Shaping a minibinder against a nucleotidyl transferase domain

The starting design is an 87-residue helical minibinder that lays its first two helices against the target, a polymerase nucleotidyl transferase domain-containing protein from Pseudomonadota. All structures and outcomes here are computed predictions, untested by experiment.

Target sequence: MTRSRLLEQLSALRPWLKSQGVTRMAVFGSHARDEAGPKSDIDLLVEFAPGRTPDLFAFAGLKLELERRLGAPVDLFTPNSLHPGLRERIEGSLIDA

Starting binder: DKEAKELLSWYEEYEDDGKKKIDKLLKKAKSKDNPEEVKEALEILEVALKYLKRFEEYGGSSERIKKFIKFLESKIEEYKEFLKKHQ

Modelled complex:
């Protein structure tokens, strides 16, 4: 999936994501660089509203539902779930959706 | 970040609630003797385990998180064996 197509699909899903407590989302990794292959995960950074952070199972469910809606593999991250080296590396390559 | 700390802190403070949710999910699927529902539950548990390990790596490890990881690993293995016997 191209970067432009992904951003279009994420824009369409924004009302649903907001209903799940998501206040910010950004793409990084191969999709952000428009270099995704057939098996590339969509790497998505999400932030939640205060008091809306899902428990572990709801977070897992959100990932799975995003995969169903996007028709592609998704890997969800929060800012604190990024390896420190990865966090620093992607800071300048995040694409807000 | 605040959202990630809240998620990790949730599992440290509410380990019993997490185990209850896992037990409820798996007991419901197993009591129906429905392989498809067990597969769905396992899919959720495997994703949850992946994210729990990731949060441990970056948010700090604790004895509670380590015990919860071992609990999840044990339950995943148990229900994978259940599926093999009921294929």
């Amino acid at each position: 999936m191209t970067r432009s197509r992904l951003l279009e699909q994420l824009s369409a899903l924004r009302p649903w994501l907001k209903s799940q407590g998501v206040t910010r989302m950004a793409v990084f990794g191969s999709h952000a660089r428009d270099e995704a292959g057939p098996k590339s995960d969509i790497d998505l950074l999400v932030e939640f509203a205060p008091g809306r952070t899902p428990d572990l199972f709801a977070f897992a469910g959100l990932k799975l539902e995003l995969e169903r809606r996007l028709g592609a593999p998704v890997d969800l991250f929060t800012p604190n779930s990024l390896h420190p080296g990865l966090r620093e590396r992607i800071e300048g390559s995040l694409i807000d959706a | 970040d605040k959202e990630a700390k809240e998620l990790l802190s949730w599992y440290e403070e509410y380990e019993d609630d997490g185990k209850k949710k896992i037990d409820k999910l798996l007991k419901k699927a197993k009591s129906k003797d429905n392989p498809e529902e067990v597969k769905e539950a396992l899919e959720i548990l495997e994703v949850a385990l992946k994210y729990l390990k990731r949060f441990e790596e970056y948010g700090g490890s604790s004895e509670r998180i380590k015990k919860f990881i071992k609990f999840l690993e044990s339950k995943i293995e148990e229900y994978k064996e259940f599926l093999k016997k009921h294929q």

From the binder's second helix, Ile44, Val47 and Ala48 cover a target helix around Leu56, Phe57 and Ala60. Binder Tyr51 and Arg54 hydrogen-bond to the backbone of target Leu76, while Lys50 and Arg54 form salt bridges with target Asp75. Binder Tyr58 lies along target residues Ser81 to Pro84. From the first helix, Tyr11 rests on target Leu56, Ile22 rests on target Phe57, and Lys21 pairs with target Asp55.

Each mutant is made from the running best, initially this design, and compared with it. Mutations are always in the binder.

What is the predicted effect of Asp1Ser + Trp10Gln + Tyr11Phe on binding? Neutral. Position 10 leaves target Asp55 and only brushes target Asn80, position 11 lets go of target Leu56, and position 1 loses a faint touch. These first-helix contacts appear dispensable, and the starting design stays the running best.

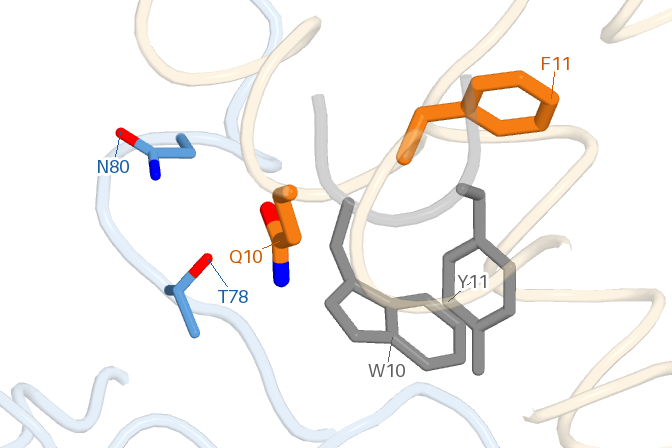
Trp10Gln and Tyr11Phe near target Thr78 and Asn80, with the old binder laid onto the new pose; in all close-ups, old side chains are gray, new ones orange and target residues blue. Only one of the repeated predictions is pictured each time, with dashes for its possible hydrogen bonds; the text goes by what most predictions agree on, which may be fewer bonds.

In what direction, if any, would Asp1Gln + Glu43Phe + Arg54Val move predicted binding? Sharply downward, with no reliable placement on the target. Positions 1 and 43 were marginal contacts, whereas Arg54 engaged target Asp75, Leu76, Phe77 and Ser81. Valine is short and uncharged, so the loss of arginine is the likeliest cause, though it is not isolated.

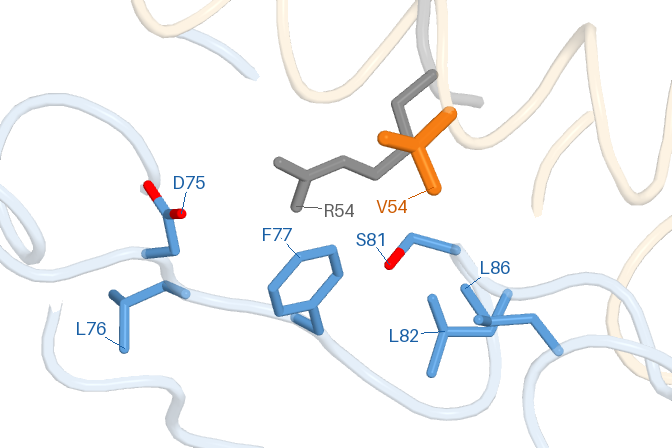
Arg54Val with target Asp75, Leu76, Phe77, Ser81, Leu82 and Leu86.

Does Ala4Asn + Glu43Leu + Phe68Tyr sacrifice predicted binding strength? No, it is about preserved. Tyr68 settles against target Leu56, which phenylalanine only grazed, while Asn4 loses target Asn80. Leu43 remains as marginal to target Leu64 as glutamate was. The running best is unchanged.

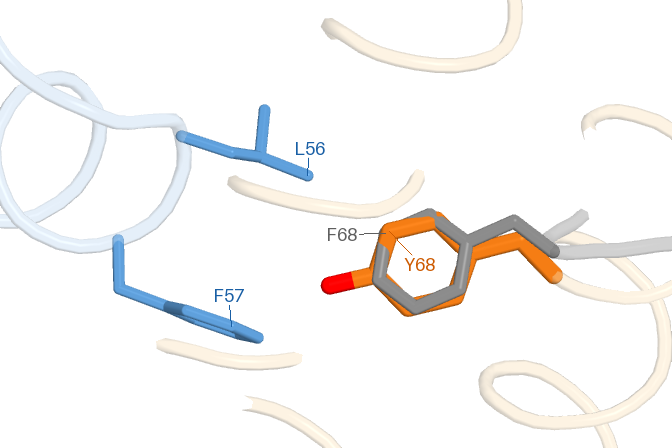
Phe68Tyr with target Leu56 and Phe57.

What does Asp1Ser + Tyr11Val do to modelled binding? Very little, and neither mutation is kept. Position 11 again loses target Leu56, and Ser1 has no lasting contact. With both phenylalanine and valine tolerated, this design seems not to depend on Tyr11.

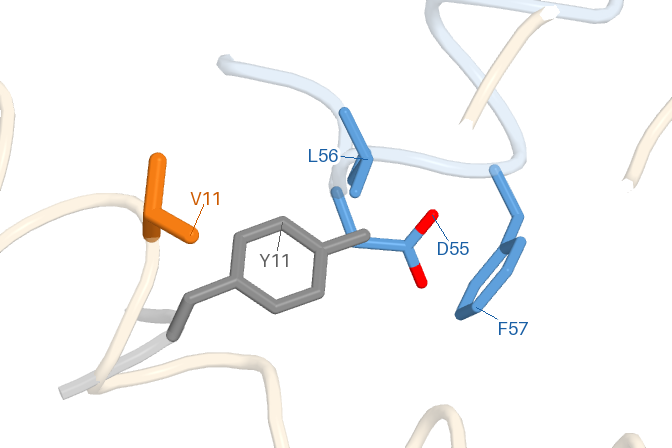
Tyr11Val with target Asp55, Leu56 and Phe57.

Which way, if at all, would Tyr51Ile + Phe55Met + Phe68Tyr move predicted binding? Downward. Tyr51 lay against target Phe59, Lys63 and Leu76 and hydrogen-bonded to Asp75 and the Leu76 backbone. Isoleucine still finds nonpolar partners in target Leu56, Phe59 and Ala60, but has no hydroxyl for those bonds. Binder Lys50 also loses its salt bridge. Since Met55 only skims the target and Tyr68 was tolerated earlier, position 51 is the main suspect.

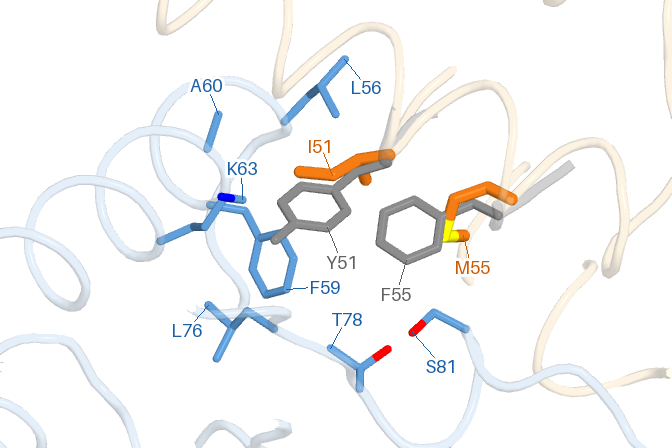
Tyr51Ile and Phe55Met with target Leu56, Phe59, Ala60, Lys63, Leu76, Thr78 and Ser81.

Does Lys21Trp + Arg54Phe + Phe55Ser sacrifice computed binding strength? Yes, it does. Trp21 keeps target Phe57 but cannot pair with target Asp55. Phe54 only grazes target Phe77, Ser81 and His83, and neither it nor binder Lys50 now pairs with target Asp75. Position 55 stays out of contact. Aromatic bulk apparently cannot replace the lost charge pairs.

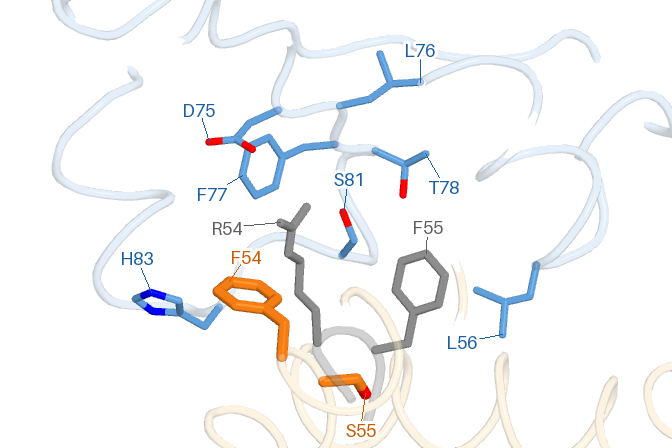
Arg54Phe and Phe55Ser with target Leu56, Asp75, Leu76, Phe77, Thr78, Ser81 and His83.

What is the expected effect of Glu3Trp + Gly59Tyr on binding? Neutral, so neither is carried forward. Where glutamate hardly met the target, Trp3 lies against target Thr53, Pro54, Phe59 and Thr78 and hydrogen-bonds to the Pro54 backbone. Tyr59 adds a bond to the backbone of target Asn80. The contacts do not explain why this brings no gain.

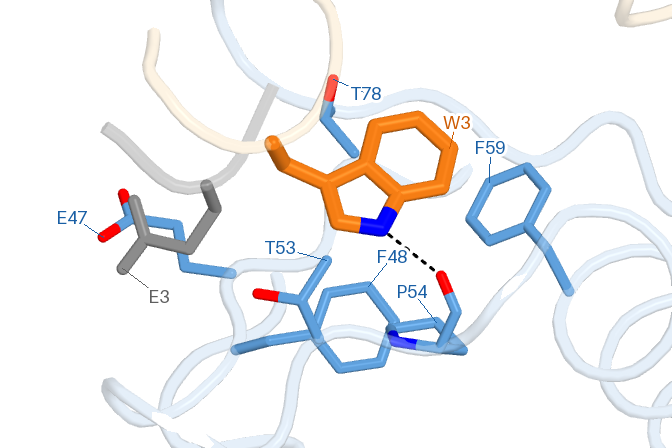
Glu3Trp with target Glu47, Phe48, Thr53, Pro54, Phe59 and Thr78.

In what direction, if any, would Lys21Arg + Glu43Arg + Lys50Ala move modelled binding? It stays put, although the pose shifts. Arg21 keeps the salt bridge to target Asp55 but leaves Phe57. Arg43 reaches target Leu64, at the price of sitting near the like-charged target Arg68. Ala50 gives up target Asp75, and binder Arg54 loses its backbone hydrogen bond, which suggests that neither link is essential. The running best stands.

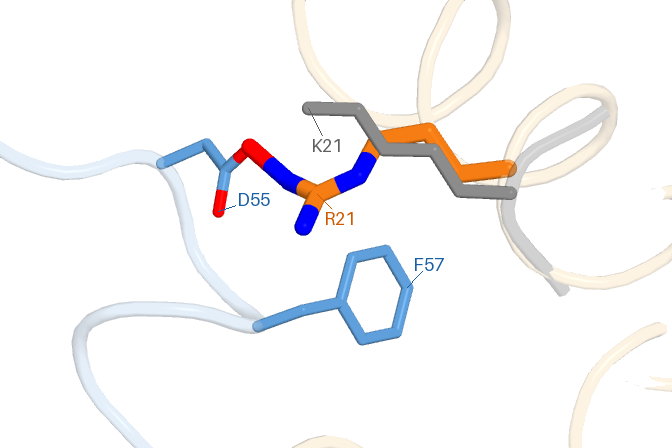
Lys21Arg with target Asp55 and Phe57.

Does Lys5His + Lys21Arg + Tyr58Phe cost any predicted strength? No, it holds about level, and the mutant is set aside. Position 5 stays off the target, and Arg21 again pairs with target Asp55. Of the target stretch from Ser81 to Pro84, Phe58 retains only His83, so the tyrosine's wider reach seems optional.

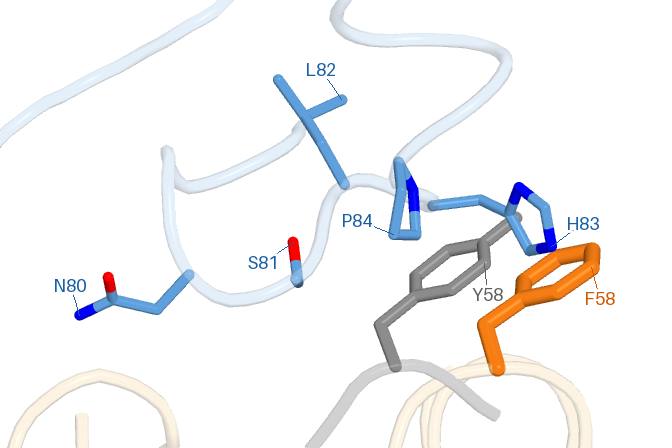
Tyr58Phe with target Asn80, Ser81, Leu82, His83 and Pro84.

What is the predicted effect of Gly18Lys + Glu43Arg + Arg54Leu? Negative. Leu54 has only a glancing contact with target Ser81, having lost the salt bridge, the backbone bond and the packing on target Phe77. Lys18 and Arg43 merely brush the target, and a new contact between binder Phe55 and target Leu56 does not compensate. Suspicion again falls on position 54.

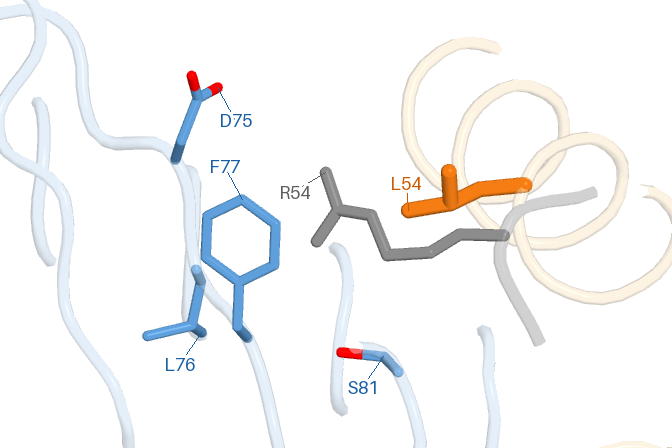
Arg54Leu with target Asp75, Leu76, Phe77 and Ser81.

Where would Arg54Val + Tyr58Arg + Phe68Leu take computed binding? Downward. Val54 and Leu68 make no lasting contact, Arg58 just skims target Ser81, and binder Tyr51 no longer rests on target Leu76. An arginine one helical turn along evidently does not stand in for Arg54, though losing two aromatic rings may also matter.

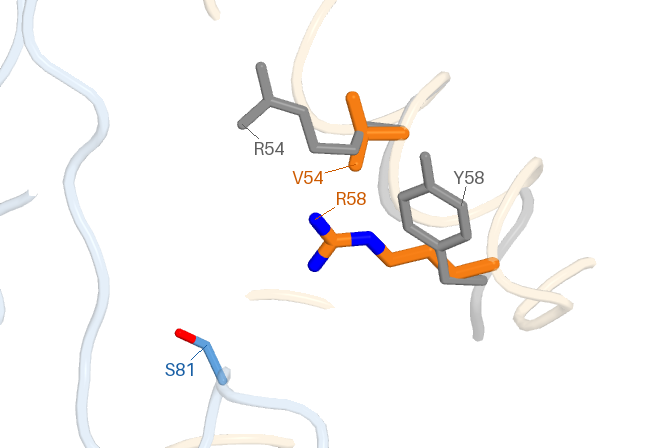
Tyr58Arg and Arg54Val near target Ser81, with the old binder laid onto the new pose.

Does Ala48Phe + Leu52Met + Arg54Met sacrifice predicted strength? Yes, heavily, and no dependable binding position emerges. Met54 has no charge to offer target Asp75. Ala48 already lay against target Leu56 and Phe57, so a phenyl ring may crowd that spot, while Leu52 was only at the fringe. The three effects cannot be separated.

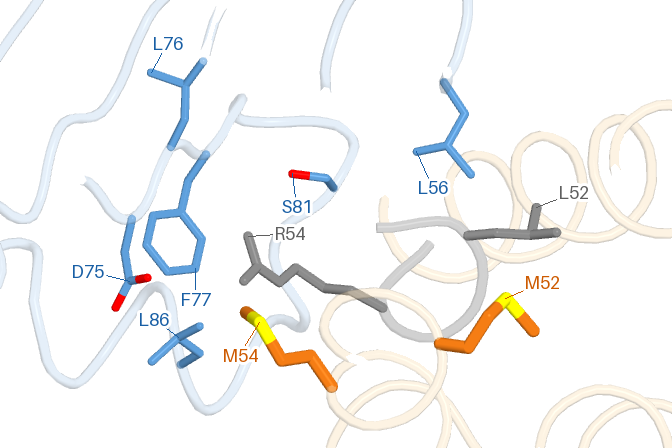
Arg54Met and Leu52Met with target Leu56, Asp75, Leu76, Phe77, Ser81 and Leu86.

What is the predicted effect of Tyr14Leu + Glu15Val + Ala48Val? Positive, and this becomes the running best. Leu14 reaches target Leu56 and Phe57, where tyrosine had no regular contact. Val48 meets the same pair with a little more bulk than alanine, while Val15 stays off the target. Binder Tyr51 moves from target Lys63 to Leu56, and binder Leu7 gains target Ser81. Fuller burial of the nonpolar patch plausibly outweighs two drawbacks: binder Arg54 loses its backbone bond, and binder Lys50 approaches the like-charged target Lys63.

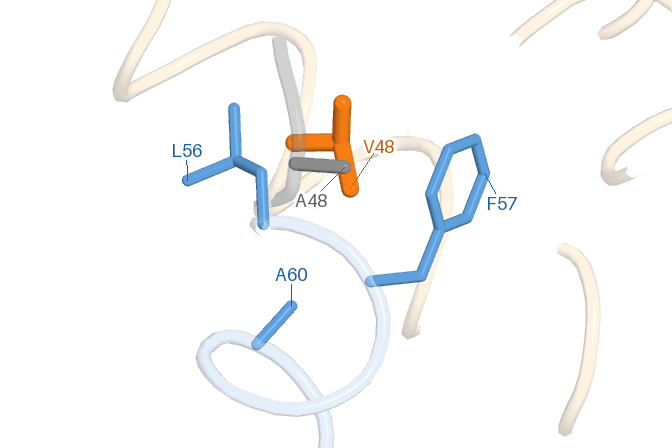
Ala48Val with target Leu56, Phe57 and Ala60.

In what direction, if any, would Lys21Arg + Glu46Gln move predicted binding? Neither way, so the running best stays. Arginine matches lysine, pairing with target Asp55 and lying against target Phe57, and position 46 remains out of contact. Either long, positive side chain seems to serve.

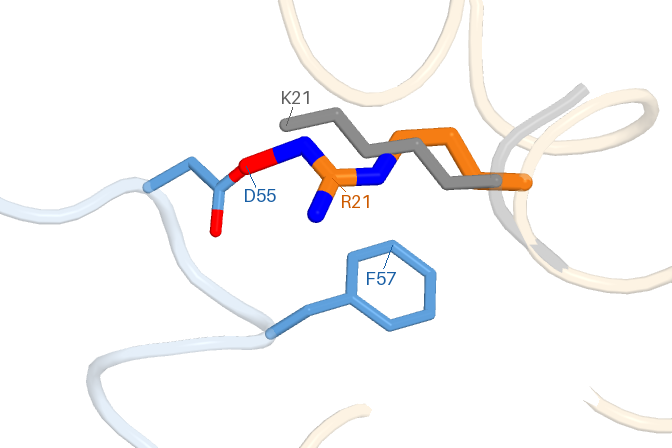
Lys21Arg with target Asp55 and Phe57.

Does Ala4Glu + Leu7Tyr + Lys21Arg sacrifice modelled strength? No, it improves, and all three join the running best. Leu7 lay on target Asn80 and Ser81, whereas the larger Tyr7 spans target Ser81, Leu82, His83 and Pro84. Glu4 reaches target Pro84 from a position that had fallen out of contact. Binder Trp10 gains target Asn80 and Ser81, and binder Tyr11 trades target Leu56 for Ser81. Arg21 keeps lysine's contacts and made no evident difference before, so the gain probably comes from positions 4 and 7.

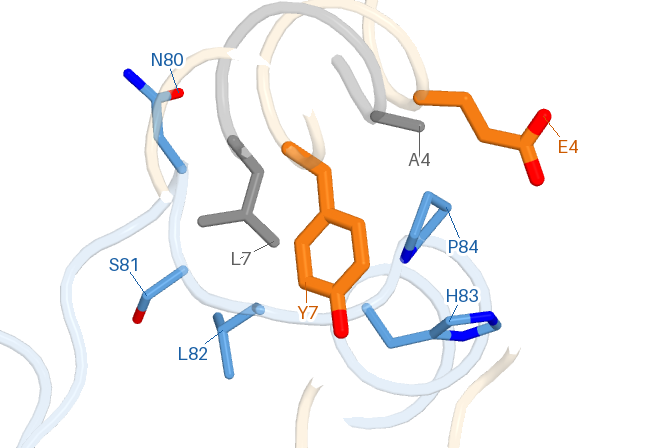
Leu7Tyr and Ala4Glu with target Asn80, Ser81, Leu82, His83 and Pro84.

What is the computed effect of Leu14Met + Ile22Leu on binding? Positive, making this the running best. Leu14 had come to rest on target Asp55 and Leu56. Met14 keeps both, adds target Pro54 and forms a backbone-to-backbone hydrogen bond with Leu56, perhaps because its flexible side chain lets the main chains approach. Leu22 stays on target Phe57, as isoleucine did. Binder Glu4 gains a hydrogen bond to target His83, and binder Arg21 reaches target Ala58. Neither mutation is tested alone.

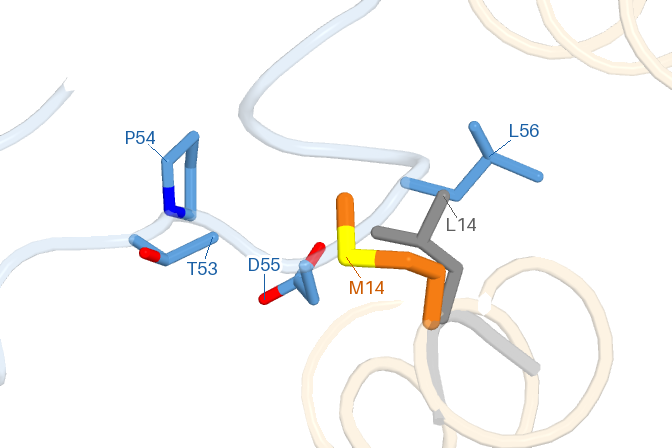
Leu14Met with target Thr53, Pro54, Asp55 and Leu56.

That design is the best overall, predicted to bind far better than the start and with a confidently modelled interface. It carries Ala4Glu + Leu7Tyr + Tyr14Met + Glu15Val + Lys21Arg + Ile22Leu + Ala48Val.

Final binder: DKEEKEYLSWYEEMVDDGKKRLDKLLKKAKSKDNPEEVKEALEILEVVLKYLKRFEEYGGSSERIKKFIKFLESKIEEYKEFLKKHQ

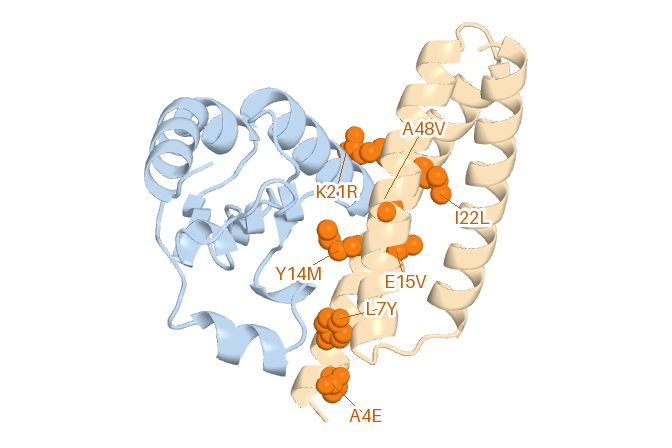
The final complex, with the target pale blue, the binder pale orange and side chains that differ from the start as orange spheres.

What does this target want from a binder? The predictions favor covering target Leu56 and Phe57 with medium-sized nonpolar side chains, here Met14, Leu22, Ile44 and Val48, with Val47 on the adjoining helix surface. They favor Arg54 facing target Asp75, Tyr51 hydrogen-bonding to the backbone of target Leu76, and lysine or arginine at position 21 beside target Asp55. Along target Asn80 to Pro84, they favor aromatic rings such as Tyr7 and Trp10, with Glu4 accepting a hydrogen bond at target His83.

Above all, the predictions argue against a nonpolar residue at position 54: every mutant with one fares worse, though each also carries other mutations. More tentatively, they discourage an aliphatic residue at 51 or a bulky ring at 48. Added contact alone, as with Trp3 and Tyr59, need not improve predicted binding.